Scientist: The target is a bacterial ArsR family transcriptional regulator, with this sequence: MINKRILDINKALSNATRINILKWLKDPEGNFPPHKDLGHFNDGVCGQNIQIKSGLSQPTISHYLSGMHRAGLLISTRHGKWTYFKRNEKVIKEYLNTLHQEL

The starting antibody Fv, numbered sequentially along each chain, is: VH: QVQLVQSGAEVKKPGASVKVSCKAFGYTFTNRVMHWVRQAPGQGLEWVGWIFPDTGETNYAQKFQGRVTMTRDTSISTAYMELSRLRSDDTAVYYCARTSNRPSRLSIWGQGTMVTVSS VL: DIQMTQSPSSVSASVGDRVTIACRASESISKYLNWYQQRPGKAPQLLIYAASKLHSGVPSRFSGSGSGTDFTLTINSLQPEDFATYYCQQGYRGQRTFGGGTKLEIK

Modelled complex:
Amino acid sequence: MINKRILDINKALSNATRINILKWLKDPEGNFPPHKDLGHFNDGVCGQNIQIKSGLSQPTISHYLSGMHRAGLLISTRHGKWTYFKRNEKVIKEYLNTLHQEL
Amino acid sequence: QVQLVQSGAEVKKPGASVKVSCKAFGYTFTNRVMHWVRQAPGQGLEWVGWIFPDTGETNYAQKFQGRVTMTRDTSISTAYMELSRLRSDDTAVYYCARTSNRPSRLSIWGQGTMVTVSS
Amino acid sequence: DIQMTQSPSSVSASVGDRVTIACRASESISKYLNWYQQRPGKAPQLLIYAASKLHSGVPSRFSGSGSGTDFTLTINSLQPEDFATYYCQQGYRGQRTFGGGTKLEIK
């Protein structure tokens, strides 16, 4: 049974950059420097660094990250004025398992 | 088989500059942050800064801001650290060191480059 | 910058002894603390990361503990190759800092 969450994720992933964001976040140290204020990637990657790597405008990346977060693909954490994003591995695993079983 | 190989020892006079190289082997050079750490004779370790080879982005220790420049040449998998306006207390062994994945930690070190600053 | 204070600055011990080295951060660094071993004339080597996790190939006689501001490195049953200088290092802030080192010498 395909439910609303699966359809929302399909919409969020119907874009090459949004797929690449998930791929990059699989290996934060291999794709990004840490933010200059934090020495680690425990809470993921700052939206600014994702924007820089994408080469797209800040409003575009902000819109993409917000949509991916609403679809459940990303976990966000706020530190001061900066928002950090990492993969929601549980949601991604459930999504892939559902597709494998239903398609 | 992951290895960092640094350039040879340097002797400089006060006021000069030095540029140390660090060539990476056995991994994708652009995938990991490269740190520089120095150690004065008989003293402890001191962080100088890092460079991310993919983008060239840098972060320098506040003490070295304005005197250090870190660069890289991705075509030969080599990182560089240049320190200007040298003084006698810059005499040290300079190490490059690569991070691993989480948390940021220095798992692979070069052999070190002795830089001596004397009049 | 976060100040990292190691104590003692040196310690004398015999093969087979248990040694504990302390590291204190000037502010909380959670578990973002690494330990390095440096033998004379050699580059440092990573021992422990994330306060308590052993780096690949490090003998189990090494252990780390702590969180926040207070951390310890413990070496059980010292071996001849363990006589070296040990450094802690915080990876919590973008400005990395090392402790001053603890030299472990043969008694």
């Amino acid at each position: 049974m395909i439910n609303k969450r699966i359809l929302d994720i399909n919409k969020a992933l119907s874009n090459a950059t949004r797929i690449n964001i998930l791929k990059w976040l699989k290996d934060p140290e291999g794709n990004f420097p840490p933010h200059k204020d934090l020495g680690h990637f425990n809470d993921g990657v700052c939206g600014q660094n994702i924007q820089i790597k994408s080469g797209l405008s800040q409003p575009t990346i902000s819109h993409y990250l917000s949509g991916m977060h609403r679809a459940g693909l990303l976990i966000s954490t706020r530190h001061g004025k900066w928002t950090y994003f990492k993969r929601n591995e549980k949601v991604i695993k459930e999504y892939l398992n559902t597709l494998h079983q239903e398609l | 088989q992951v290895q960092l190989v640094q350039s040879g020892a340097e002797v400089k006079k006060p006021g000069a500059s030095v540029k140390v190289s660090c060539k990476a082997f056995g991994y994708t050079f652009t995938n990991r942050v490269m740190h520089w750490v120095r150690q004065a004779p008989g003293q402890g370790l001191e962080w100088v800064g890092w460079i991310f080879p993919d983008t060239g982005e840098t972060n320098y220790a506040q003490k070295f801001q304005g005197r250090v420049t870190m660069t890289r040449d991705t075509s030969i998998s080599t990182a560089y650290m240049e320190l200007s306006r040298l003084r006698s207390d810059d005499t040290a062994v300079y190490y490059c060191a690569r991070t691993s994945n989480r948390p940021s930690r220095l798992s692979i070190w070069g052999q070190g480059t002795m830089v001596t600053v004397s009049s | 910058d976060i100040q990292m204070t190691q104590s003692p600055s040196s310690v004398s011990a015999s093969v087979g002894d248990r040694v504990t080295i302390a590291c204190r951060a000037s502010e909380s660094i959670s578990k973002y603390l690494n330990w390095y071993q440096q033998r004379p004339g050699k580059a440092p080597q990573l021992l422990i990361y994330a306060a308590s996790k052993l780096h690949s190939g490090v003998p189990s006689r090494f252990s780390g503990s702590g969180s926040g501001t207070d951390f310890t490195l413990t070496i059980n049953s010292l071996q001849p190759e363990d006589f070296a200088t040990y450094y802690c290092q915080q990876g919590y802030r973008g400005q990395r800092t090392f402790g001053g080192g603890t030299k472990l010498e043969i008694k």

Colleague: Every structure and binding outcome here is a prediction, with no measurement behind it.

Scientist: The first trial is heavy F52R, in CDR-H2. What happens?

Colleague: The predicted effect is strongly negative. Heavy Phe52 rests against the target's Asn31, Phe32 and Pro33, and with arginine there the complex cannot be modelled reliably. A flexible, charged side chain is probably a poor substitute for a flat ring on that surface. The starting design remains the parent.

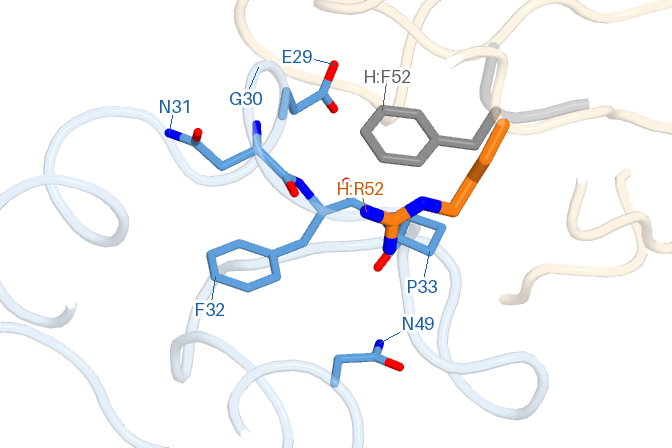
Heavy F52R laid onto the parent's pose, with the old side chain gray, the new one orange, and target residues including Asn31, Phe32 and Pro33 blue. Each close-up shows one of several predicted models, with close polar atoms joined by dashes; only those that persist from model to model count as bonds in the text.

Scientist: What about heavy F52W at the same position?

Colleague: Here the predicted effect is strongly positive, and this variant becomes the parent. Heavy Trp52 meets the same target residues as the phenylalanine did: Asn31, Phe32 and Pro33. Since the partners are unchanged, the likely explanation is that the broader ring system covers them more fully.

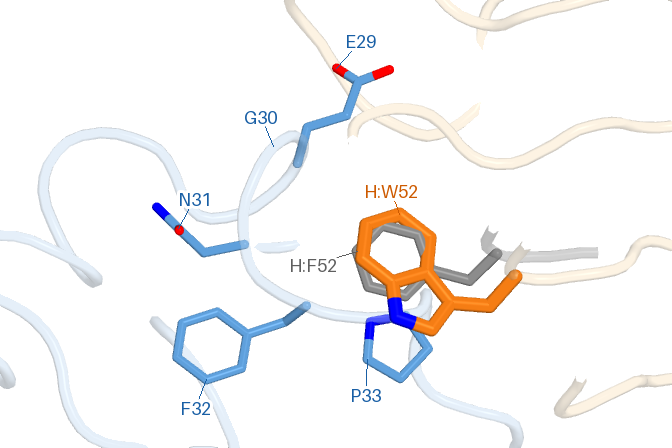
Heavy F52W beside the target stretch from Glu29 to Pro33.

Scientist: How does heavy W52I+S100N fare, changing CDR-H2 and CDR-H3 together?

Colleague: It has a large negative predicted effect. In the parent, heavy Trp52 lies along target Asn31 to Pro33, while heavy Ser100 only grazes target Glu29. The variant has no dependable binding geometry. Losing the aromatic face is a plausible cause, but this trial cannot separate the two replacements.

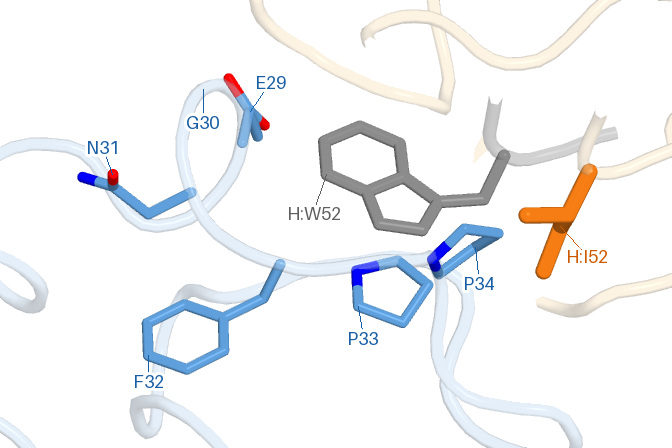
Heavy W52I with target residues Glu29 through Pro34.

Scientist: And heavy R32W, in CDR-H1?

Colleague: The predicted effect is sharply negative. Heavy Arg32, which forms a salt bridge with target Asp27 in the starting design, only brushes Asp27, Glu29 and Gly30 in this parent. Even so, tryptophan leaves the antibody's placement uncertain. A positive charge may matter beside those acidic residues even without close contact.

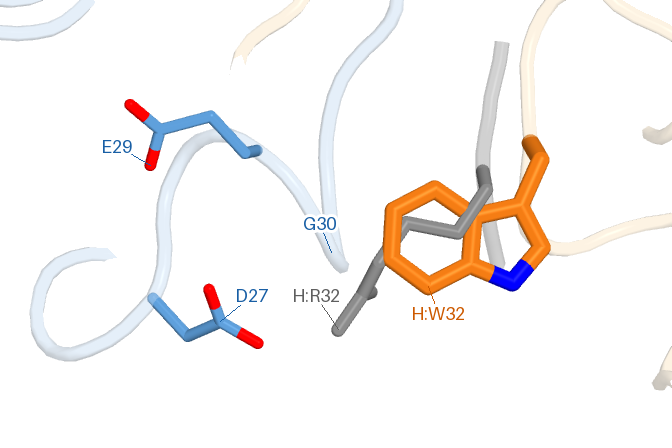
Heavy R32W near target Asp27, Glu29 and Gly30.

Scientist: What comes of heavy T99Y + light Y32T, in CDR-H3 and CDR-L1?

Colleague: The predicted effect is about neutral, so the parent stays. Neither threonine nor tyrosine at heavy 99 keeps a consistent hold on the target. Light Tyr32 sits against target His40 and Asn42 and hydrogen bonds to Asn42, whereas the shorter threonine reaches only His40. Elsewhere, light Arg96 gains a hydrogen bond to the target's Gly39 backbone, while heavy Val33 and Glu57 lose their packing against target Pro34 and Lys36, respectively. These shifts may offset one another.

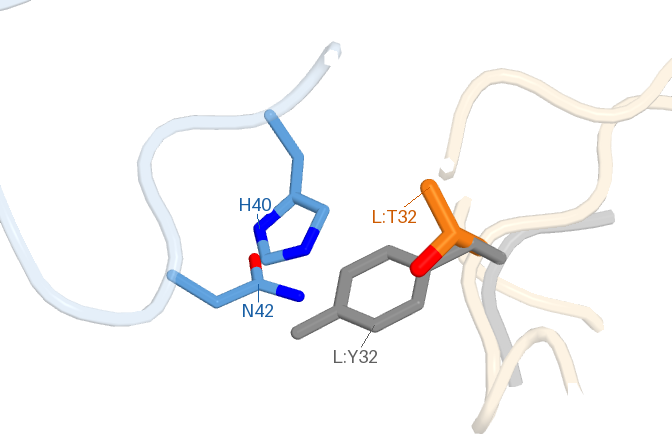
Light Y32T with target His40 and Asn42.

Scientist: Next is heavy R32Y + light G94Q, the latter in CDR-L3. What is the result?

Colleague: A strongly negative predicted effect, with no trustworthy model of the complex. Tyrosine removes the charge of heavy Arg32 near target Asp27 and Glu29. Light Gly94 makes a main-chain hydrogen bond with the backbone of target Asp37, and adding a side chain could crowd that close approach or reshape the loop. Either replacement, or both, could be responsible.

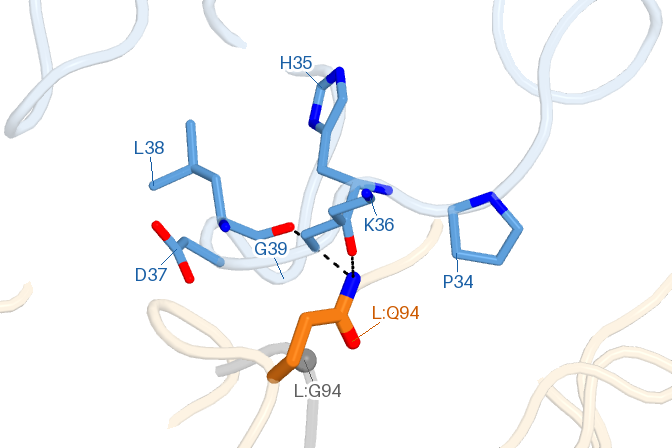
Light G94Q alongside target residues Pro34 through Gly39.

Scientist: What does heavy V33A do in CDR-H1?

Colleague: Its predicted effect is positive, and it joins heavy F52W in the parent. Alanine keeps the contact that valine makes with target Pro34. In addition, heavy Trp52 now extends its packing to target Gly30, and heavy Asn101 gains a backbone hydrogen bond with target Glu29. The smaller side chain may let the neighbouring loops settle closer to the target.

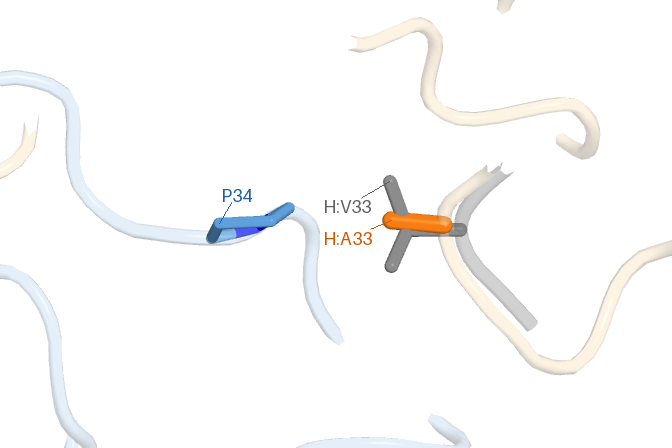
Heavy V33A next to target Pro34.

Scientist: How about heavy N101D + light Y92V, in CDR-H3 and CDR-L3?

Colleague: For that pair the predicted effect is heavily negative. The parent has heavy Asn101 bonded to target Glu29, and light Tyr92 bonded backbone to backbone with target Gly39. The variant yields no reliable arrangement to compare. Aspartate might repel Glu29, and a branched valine might distort the light-chain backbone, but neither replacement is tested alone.

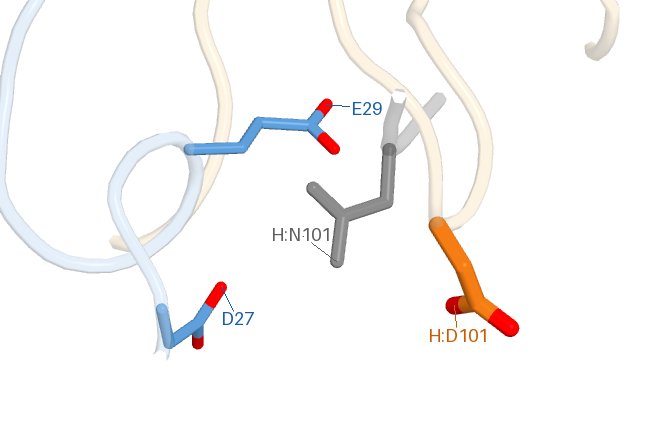
Heavy N101D with target Asp27 and Glu29.

Scientist: Back in CDR-H1, what happens with heavy R32T?

Colleague: The predicted effect is negative by a wide margin. Arginine's glancing contact with target Asp27, Glu29 and Gly30 gives way to a threonine with no persistent contact. Other interactions disappear too: heavy Trp52 against target Gly30, the salt bridge from heavy Glu57 to target Lys36, and the bond from heavy Asn101 to target Glu29. This suggests that the arginine helps position the wider interface, and that bulk alone does not explain the aromatic results here.

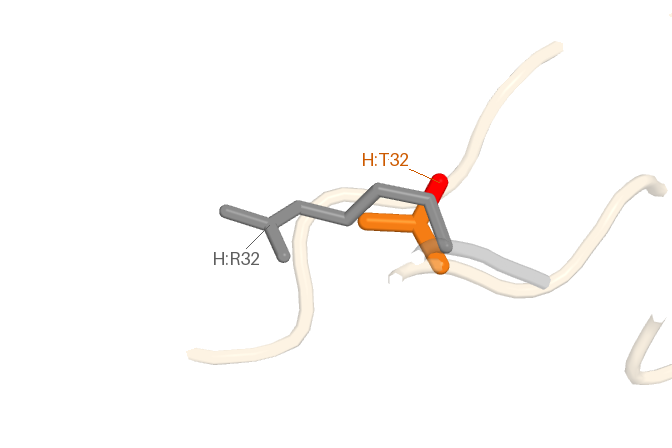
Heavy R32T, with the parent laid onto the new pose and no target residue near enough to draw.

Scientist: And heavy W52S, in CDR-H2?

Colleague: That carries a large negative predicted effect. Heavy Trp52 now spans target Gly30 through Pro33, and with serine no convincing bound structure emerges. A small polar side chain presumably leaves most of that surface uncovered.

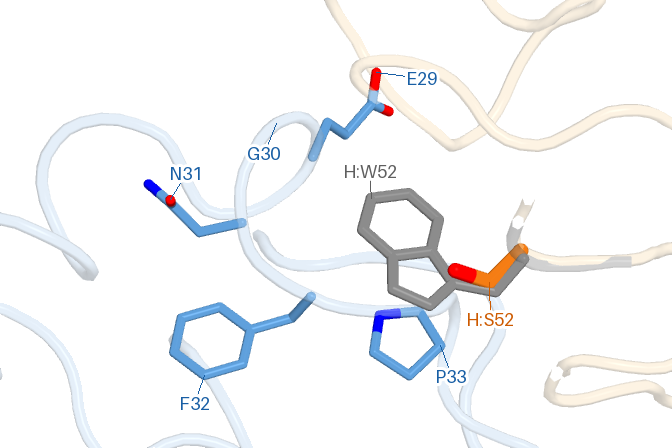
Heavy W52S laid onto the parent's pose, with target Glu29 through Pro33.

Scientist: What about heavy W50V, nearby in the same loop?

Colleague: The predicted effect is again strongly negative. Heavy Trp50 lies against target Pro33 and Pro34, and the valine variant cannot be placed with confidence. Proline rings often stack well on aromatic faces. Valine is also hydrophobic, but probably lacks the reach and flat shape to do that job.

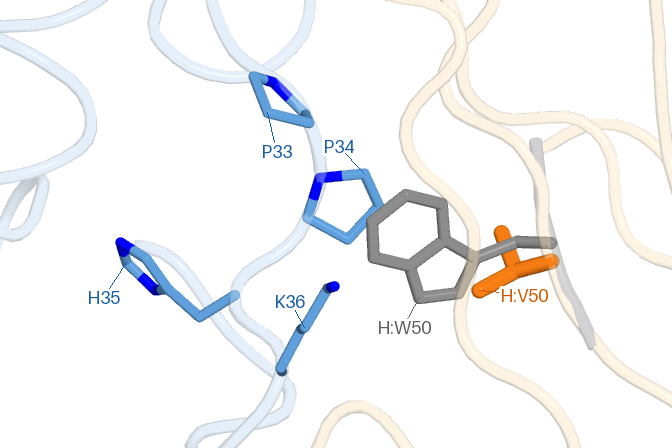
Heavy W50V laid onto the parent's pose, with target Pro33, Pro34, His35 and Lys36.

Scientist: How does heavy R32W behave now that the parent carries heavy Ala33?

Colleague: As before, the predicted effect is sharply negative. The arginine's loose association with target Asp27, Glu29 and Gly30 is exchanged for an unresolved binding mode. Shrinking the adjacent residue evidently does not make tryptophan acceptable, which fits a role for the charge.

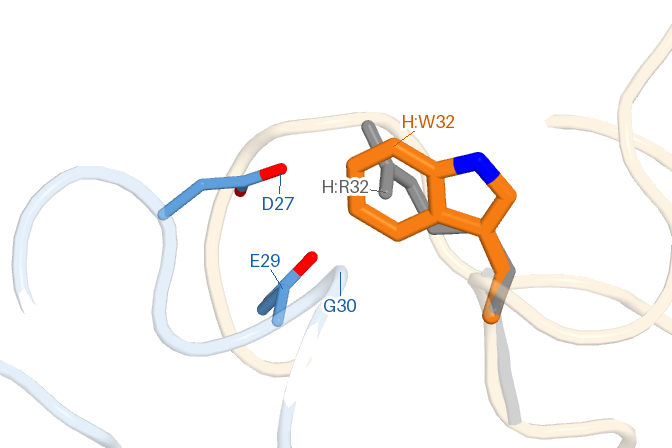
Heavy R32W laid onto the parent's pose, near target Asp27, Glu29 and Gly30.

Scientist: What is the outcome for heavy W52V?

Colleague: A large negative predicted effect. The tryptophan's broad contact with target Gly30 through Pro33 has no dependable counterpart in the variant. Taken with the other replacements at heavy 52, this suggests that hydrophobicity is not enough and that the site favors a wide aromatic surface.

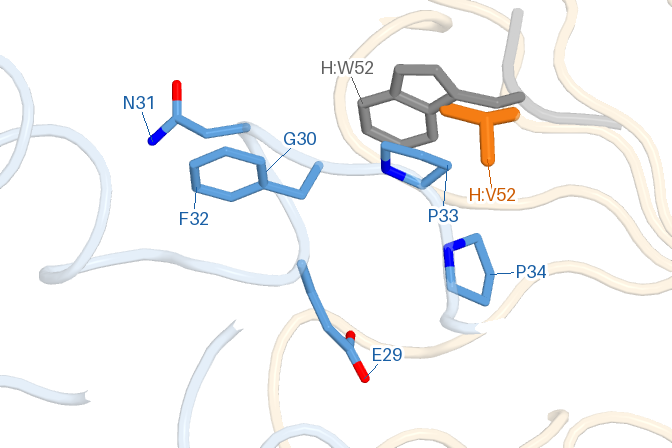
Heavy W52V laid onto the parent's pose, with target Glu29 through Pro34.

Scientist: And heavy P103D + light G91N, in CDR-H3 and CDR-L3?

Colleague: Together they have a positive predicted effect, and both pass into the parent. Heavy Pro103 has no stable target contact, whereas aspartate there makes a backbone hydrogen bond with target Glu29. Light Gly91 only skims target Gly39 and His40, whereas asparagine hydrogen bonds to the Gly39 backbone. Heavy Arg32 also regains its salt bridge with target Asp27, and heavy Ser104 gains hydrogen bonding to Glu29, although heavy Asn101 loses its own.

Scientist: Why would an aspartate suit a spot beside a glutamate?

Colleague: The bond involves backbone, so the acidic groups need not face each other. Replacing proline also frees a backbone NH and relaxes the loop, which may matter more than the new charge. That is an inference, and the gain cannot be assigned to either replacement separately.

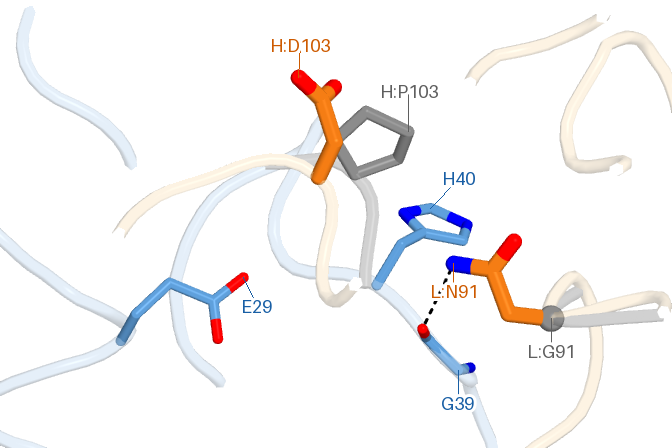
Heavy P103D and light G91N with target Glu29, Gly39 and His40.

Scientist: What does heavy D103E do from there?

Colleague: The predicted effect is essentially neutral, and aspartate is retained. Glutamate keeps the charge on a longer side chain, but the backbone hydrogen bond with target Glu29 fades to a marginal contact. That particular bond therefore seems dispensable.

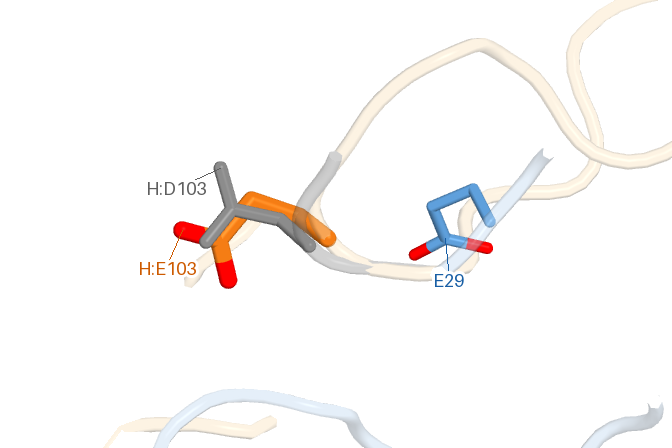
Heavy D103E beside target Glu29.

Scientist: How does light Y32W fare, in CDR-L1?

Colleague: It has little predicted effect either way, so the parent is unchanged. Tryptophan preserves the packing against target His40 and Asn42 but lacks tyrosine's hydrogen bond to Asn42. Either the larger ring compensates or the bond contributes little, as the earlier threonine variant also hints.

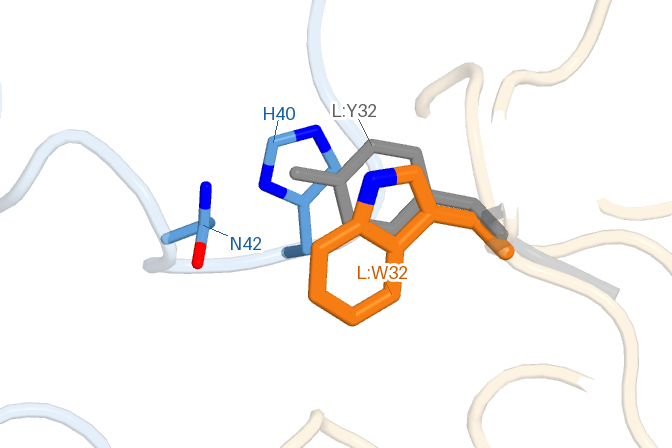
Light Y32W with target His40 and Asn42.

Scientist: Which design is best overall?

Colleague: The one carrying heavy V33A+F52W+P103D and light G91N. Relative to the start, the predicted effect is strongly positive, and its interface is modelled with confidence. Its sequence is: VH: QVQLVQSGAEVKKPGASVKVSCKAFGYTFTNRAMHWVRQAPGQGLEWVGWIWPDTGETNYAQKFQGRVTMTRDTSISTAYMELSRLRSDDTAVYYCARTSNRDSRLSIWGQGTMVTVSS VL: DIQMTQSPSSVSASVGDRVTIACRASESISKYLNWYQQRPGKAPQLLIYAASKLHSGVPSRFSGSGSGTDFTLTINSLQPEDFATYYCQQNYRGQRTFGGGTKLEIK

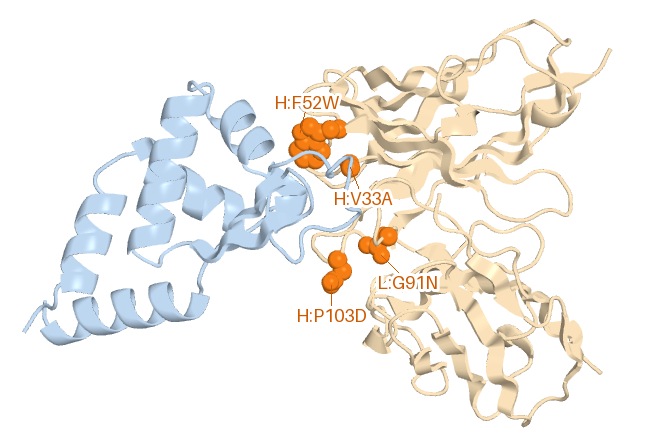
The whole final complex, with the target pale blue, the binder pale orange, and side chains that differ from the start as orange spheres.

Scientist: So what does this target want from a binder?

Colleague: The predictions favor aromatic packing against the target's Gly30 to Pro34 stretch, with tryptophans at heavy 50 and 52 and a small alanine at heavy 33. Around that core, the favored design pairs heavy Arg32 with target Asp27 and heavy Glu57 with target Lys36. Heavy Asp103 and Ser104 hydrogen bond with target Glu29, while light Asn91, Tyr92, Gly94 and Arg96 engage the target backbone at Asp37 and Gly39.

There is predicted room for either acidic residue at heavy 103, and for tyrosine or tryptophan at light 32. The predictions disfavor giving up the aromatic rings at heavy 50 or 52, or trading heavy Arg32 for an uncharged residue, however slight its contacts look. They also suggest caution with aspartate at heavy 101, valine at light 92 and glutamine at light 94, although that evidence comes only from paired replacements.